Client: The target is a phasin domain-containing protein from unclassified Deltaproteobacteria.

Target sequence: MYNNEMTKKMIKAHKASFENGFNAVVMLQEHTVKAVDNVMKQLPWIPAESRSIINDWHGIYKKYTGDFKEAASENYSRLEKMLTSGIDVLKATKQ

Starting minibinder: SPEKEKRKRAILIAAAGPLATAEALLERLEKSGDDGDDTTQLKVDLRNLIVGIKITSYNIKND

Folding the sequences together gives this model.
Amino acid sequence: MYNNEMTKKMIKAHKASFENGFNAVVMLQEHTVKAVDNVMKQLPWIPAESRSIINDWHGIYKKYTGDFKEAASENYSRLEKMLTSGIDVLKATKQ
Amino acid sequence: SPEKEKRKRAILIAAAGPLATAEALLERLEKSGDDGDDTTQLKVDLRNLIVGIKITSYNIKND
């Protein structure tokens, strides 16, 4: 029991699961950073420079986790193409 | 190129955060003893996420 449409659906389902889970974890970390920033605001001895450094680091973190997610998406697309195109190539070479 | 390798390192370092969070959440759920349907599905989703992160990291390293 097998065809290209079923393979595409399975890969898309795994991709969606990965993206949803990855986004949820990144959002949890974003909420954590916001909570730390809010606590630091209430402590007057903490320099504004320290909060700025944490926020800048978080921006860099968001950029590269976004790049990682994009790399994962490309891997799922590549896997889909390899599995479906491999079938087509085998059919063309078997005569 | 040195710039491509720097970017790859930055991406891999950033992925360590989501990986560590997913592993910590999974460990906590496994220790909870909760075997309800929602918890069981969350464990599956976290395992799939961890595997997906590890495979993607491997592909980046070897690209």
């Amino acid at each position: 029991m097998y065809n290209n449409e079923m393979t595409k659906k399975m890969i898309k389902a795994h991709k969606a699961s990965f993206e949803n889970g990855f986004n949820a974890v990144v959002m949890l970390q974003e909420h954590t950073v916001k909570a730390v920033d809010n606590v630091m605001k209430q402590l007057p001895w903490i320099p504004a420079e320290s909060r700025s450094i944490i926020n800048d680091w978080h921006g860099i973190y968001k950029k590269y986790t976004g790049d990682f997610k994009e790399a994962a998406s490309e891997n799922y697309s590549r896997l889909e193409k390899m599995l479906t195109s491999g079938i087509d190539v085998l059919k063309a070479t078997k005569q | 190129s040195p710039e491509k390798e720097k970017r790859k390192r930055a991406i891999l370092i950033a992925a360590a955060g989501p990986l560590a969070t997913a592993e910590a959440l999974l460990e906590r759920l496994e220790k909870s003893g909760d075997d309800g349907d929602d918890t069981t599905q969350l464990k599956v989703d976290l395992r799939n996420l961890i595997v997906g992160i590890k495979i993607t990291s491997y592909n980046i390293k070897n690209d």

Consultant: Every structure and every effect on binding discussed here is a computational prediction, not a measurement.

Client: The first mutation is T56N, on the binder's second helix, where threonine rests against target F68, A71 and A72. What happens?

Consultant: It outperforms the starting design in silico and becomes the template, the best design so far and the basis for further mutations. Asparagine keeps the F68 and A72 contacts and hydrogen-bonds to target N75 and Y76. Its amide probably suits this polar edge of a hydrophobic patch.

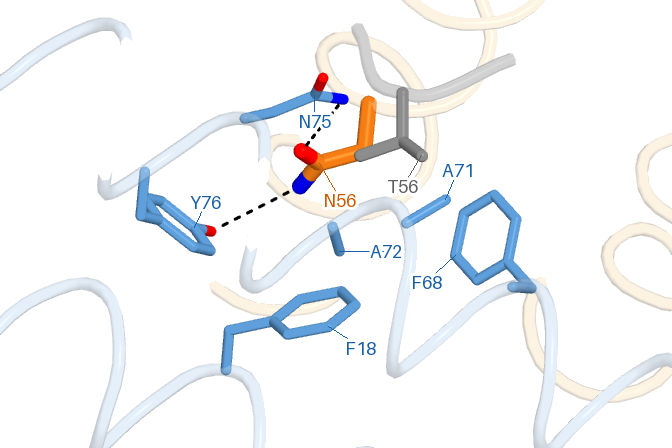
T56N is shown with the old side chain in gray, the new one in orange, and target residues including F68, A72, N75 and Y76 in blue. Throughout, dashed lines are the polar contacts of just the one model drawn; a bond that most other predictions lack is treated as absent in the text.

Client: One turn along, binder N59 only grazes target N75. What about N59M?

Consultant: This mutant outperforms the template by a wide margin in silico and replaces it. Methionine lies against target N75 and L79, and binder N56 gains a backbone hydrogen bond to N75. Closer packing around N75 may explain the gain.

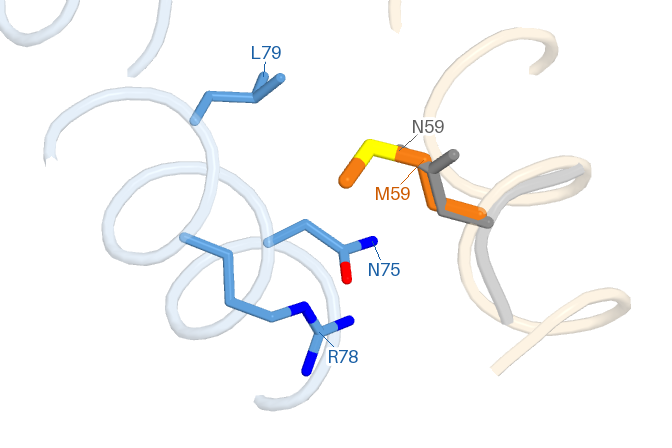
N59M is shown with target N75, R78 and L79.

Client: And S57Y, where the binder's serine just brushes target F68?

Consultant: It performs about the same in silico, so the template stays. Tyrosine hardly reaches F68 either, so its bulk seems to add little.

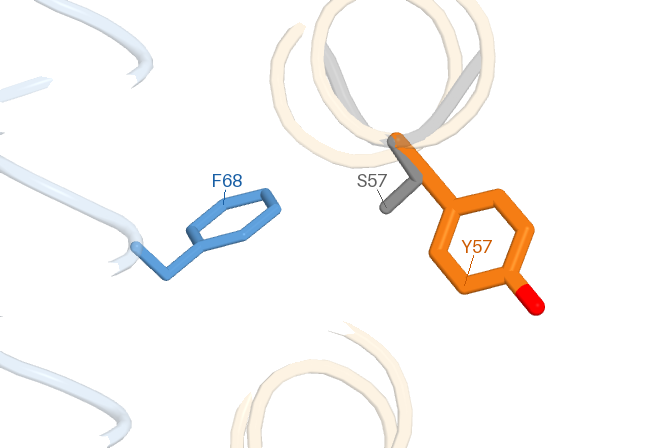
S57Y is shown beside target F68.

Client: Next come L49F and M59F together. On the second helix, L49 contacts target F18, G21 and F22, while M59 meets target N75 and L79.

Consultant: In silico, the pair underperforms badly and is dropped. F49 adds target V25, F59 loses L79, and binder P18 loses contact with F22. The backbone hydrogen bond from binder N56 to N75 also goes. The rings may disturb the fit, but neither mutation can be blamed alone.

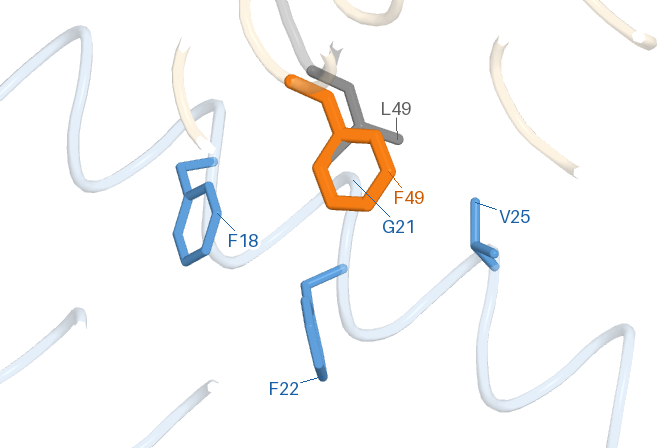
L49F is shown with target F18, G21, F22 and V25.

Client: On the binder's first helix, A10 sits against target Y64. How does A10L do?

Consultant: It comes out level in silico and is not kept. Leucine meets the same tyrosine, so alanine appears sufficient.

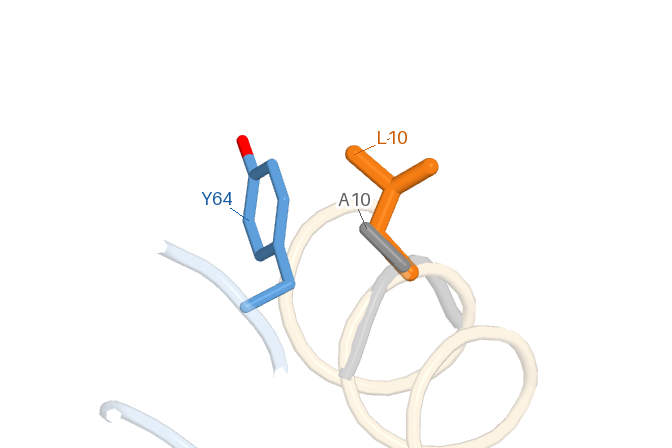
A10L is shown beside target Y64.

Client: Farther along that helix, L25 lightly touches target L28. Does L25V matter?

Consultant: There is little change in silico, and leucine stays. Valine has no consistent target contact, which suggests that the light touch contributes little.

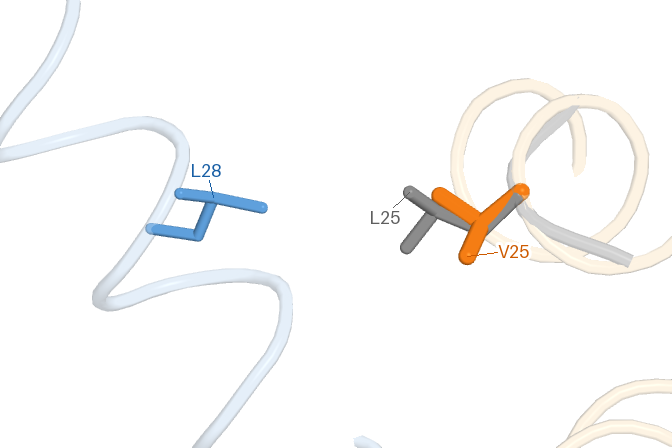
L25V is shown near target L28.

Client: What about I11T? That first-helix isoleucine leans on target D67 and F68.

Consultant: The mutant matches the template in silico without replacing it. Threonine keeps both contacts, so a smaller, more polar branched residue seems adequate.

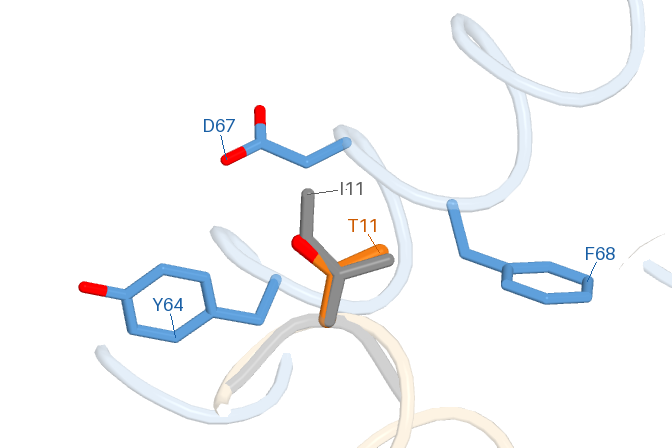
I11T is shown with target Y64, D67 and F68.

Client: Binder R7, early in the first helix, forms a salt bridge with target D67 but sits near the positive target K63. What does R7F do?

Consultant: It is roughly neutral in silico, so arginine remains. Phenylalanine rests against target Y64 and D67. New packing and less charge repulsion may offset the lost salt bridge.

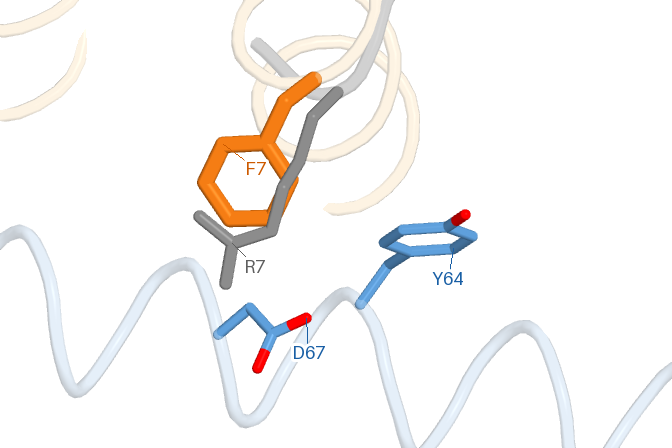
R7F is shown with target Y64 and D67.

Client: Back at binder L49, against target F18, G21 and F22, how does L49I fare?

Consultant: It underperforms in silico and is discarded. Isoleucine touches target G21 and V25 but loses both phenylalanines. Branching closer to the backbone probably keeps it from reaching those rings, although it is similarly hydrophobic.

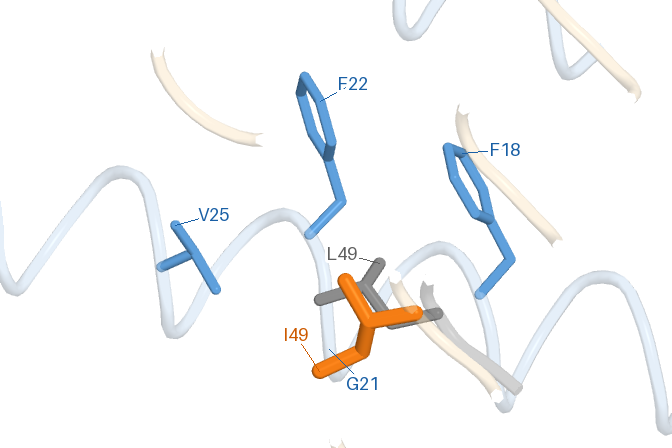
L49I is shown with target F18, G21, F22 and V25.

Client: The next mutant combines P18L and T40V. P18, in the first helix, contacts target F22, Y61 and T65, while T40, in the second, has no stable target contact.

Consultant: Together they outperform the template in silico, and both are carried forward. L18 packs against target F22, T65 and F68 and makes a backbone hydrogen bond to Y61, while V40 stays off the interface. Elsewhere, binder A14, T21 and D45 gain contacts with target Y61, Q29 and S17 respectively, though binder I53 loses F22 and N56 loses its backbone bond to target N75. Leucine filling space among the aromatic rings is a plausible cause, but neither mutation appears alone.

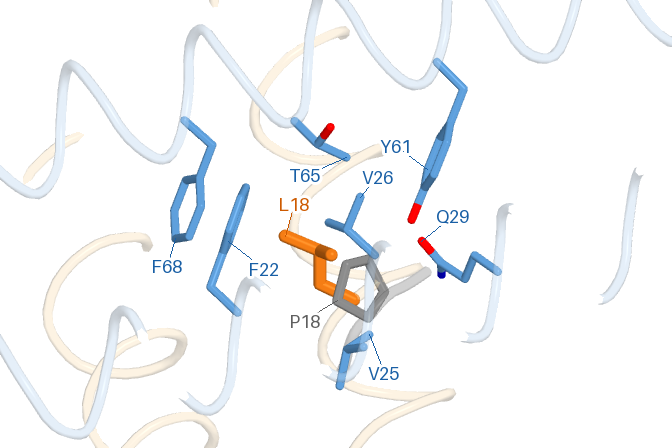
P18L is shown with target residues including F22, Y61, T65 and F68.

Client: Binder G52, on the second helix, scarcely reaches target H14, F18 and Y76. What comes of G52I?

Consultant: The result is a tie in silico, so glycine stays. Isoleucine settles against H14 and F18, but binder N56 loses its hydrogen bond to Y76, and binder N48 and I60 lose some packing. The gains and losses may cancel.

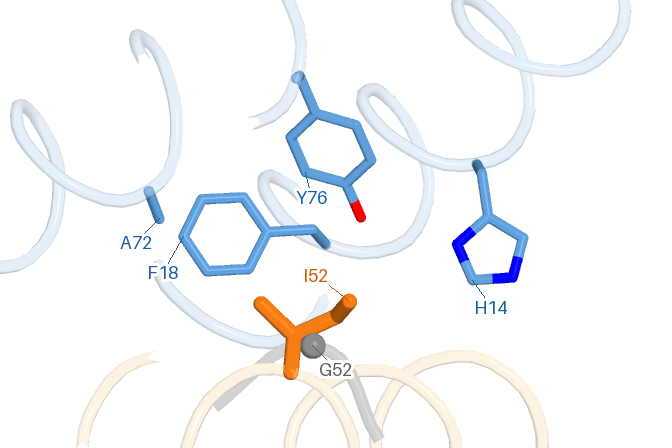
G52I is shown with target H14, F18, A72 and Y76.

Client: A turn earlier, binder N48 both touches and hydrogen-bonds to target S17. And N48L?

Consultant: That mutant underperforms in silico and is set aside. Leucine still touches S17, but its side chain cannot hydrogen-bond to the hydroxyl, which is the likely cost.

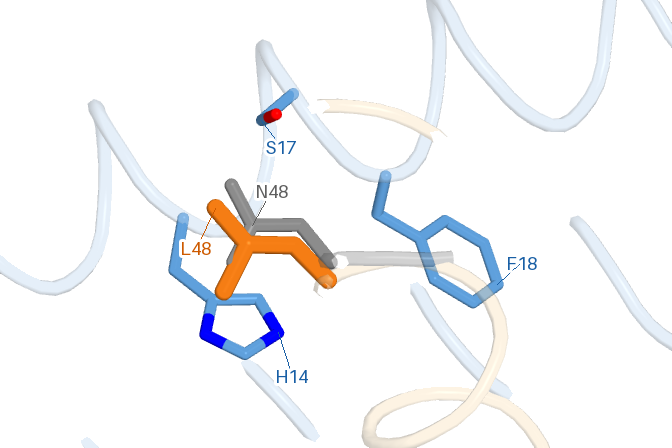
N48L is shown with target H14, S17 and F18.

Client: What about S57D, at the binder serine that skims target F68?

Consultant: It makes no real difference in silico, and the template stands. Aspartate also stays at the fringe of F68, where a charge seems tolerated.

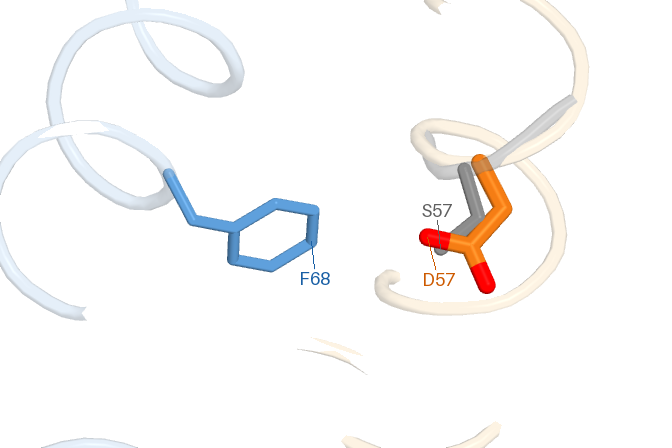
S57D is shown beside target F68.

Client: Now N48S comes with I53Y. On the second helix, N48 hydrogen-bonds to target S17, and I53 rests on target F68.

Consultant: The pair is on par with the template in silico and is not adopted. Serine preserves the S17 bond, tyrosine only skims target F18 and F68, and binder V51 picks up target H14. This fits a preference for hydrogen bonding at position 48, though the mutations could mask each other.

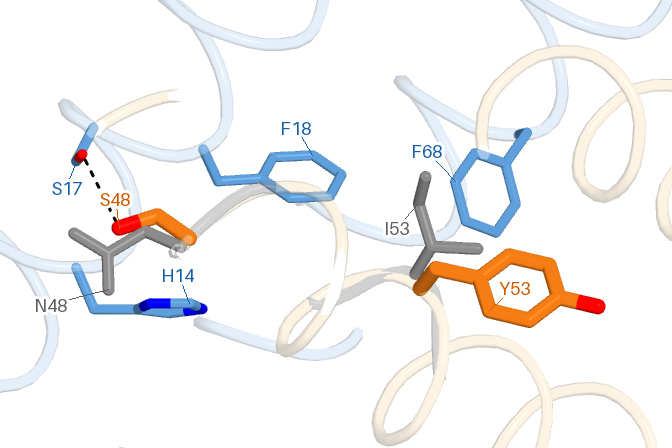
N48S and I53Y are shown with target H14, S17, F18 and F68.

Client: How about I11V with L42D? Binder I11 contacts target D67 and F68, and L42, on the second helix, grazes target A24.

Consultant: Performance in silico is essentially unchanged, so neither is kept. Valine retains F68 but loses D67, and D42 has no lasting target contact. The lost contacts appear dispensable.

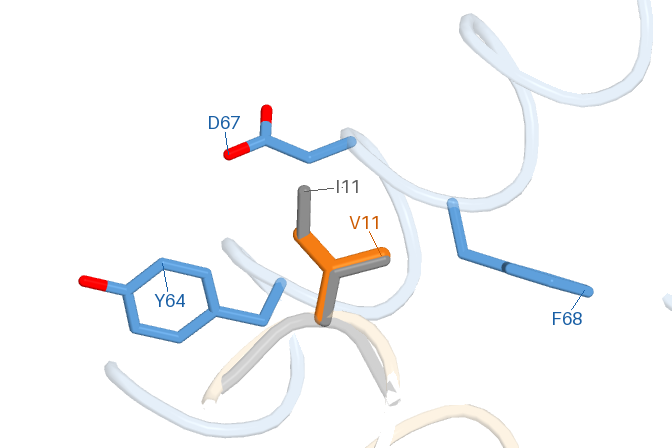
I11V is shown with target Y64, D67 and F68.

Client: S57A removes the hydroxyl from the binder serine at the edge of target F68. What follows?

Consultant: It also ties in silico, leaving serine in place. Alanine, like tyrosine and aspartate, hardly engages F68, so this position seems to matter little.

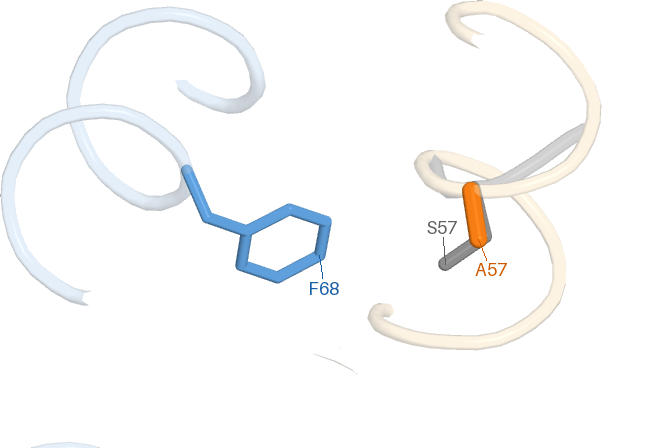
S57A is shown beside target F68.

Client: On the first helix, A22 is in faint contact with target V25. What does A22L do?

Consultant: It underperforms the template severely in silico and is rejected. Leucine does pack against V25, but binder A14 and L18 lose target T65, and binder G17 loses its backbone hydrogen bond to target Q29. The larger side chain probably wedges the first helix out of position.

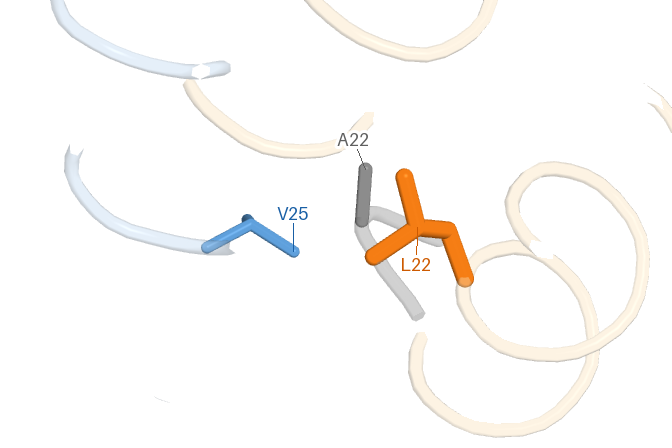
A22L is shown beside target V25.

Client: And M59T, where the binder's methionine lies against target N75 and L79?

Consultant: The two are comparable in silico, and methionine stays. Threonine keeps N75 without reaching L79, which suggests that L79 is not essential in this template.

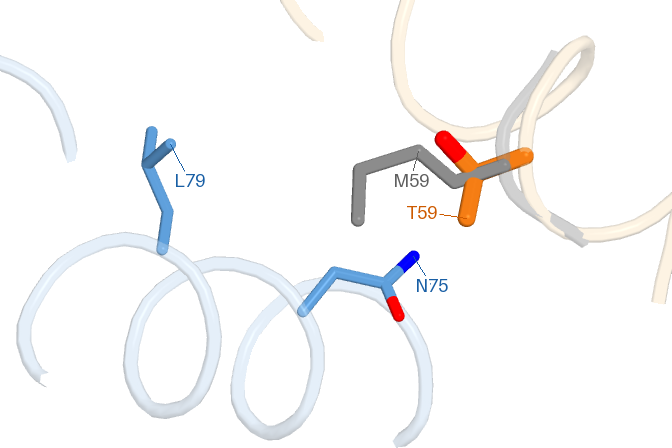
M59T is shown with target N75 and L79.

Client: Which design is best overall?

Consultant: The template carrying T56N, N59M, P18L and T40V. It far outperforms the starting design in silico, and its interface is predicted with confidence.

Final sequence: SPEKEKRKRAILIAAAGLLATAEALLERLEKSGDDGDDTVQLKVDLRNLIVGIKINSYMIKND

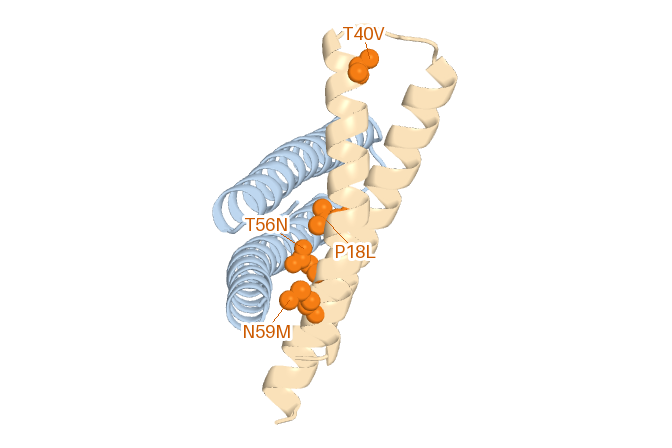
The final complex is shown with the target in pale blue, the binder in pale orange, and side chains that differ from the start as orange spheres.

Client: So what does this target want from a binder?

Consultant: The predictions favor well-fitted aliphatic side chains against target F18, F22 and F68, bordered by hydrogen bonds. On the binder, that means leucine at 49 and probably at 18, with I11, A15, I53 and I60 also surrounding target F68. At the borders, they favor asparagine at 56 for target N75 and Y76, a hydrogen-bonding side chain at 48 for target S17, and methionine or threonine at 59 to pack against N75.

They also favor a small residue at binder position 22, which appears to keep the first helix seated against target Q29 and T65. They argue against leucine at 22 or 48, isoleucine at 49, and phenylalanines at 49 and 59 together, while the substitutions at 7, 10, 11, 25, 52 and 57 change little. An added contact seems worth little when it costs the packing and hydrogen bonds around it.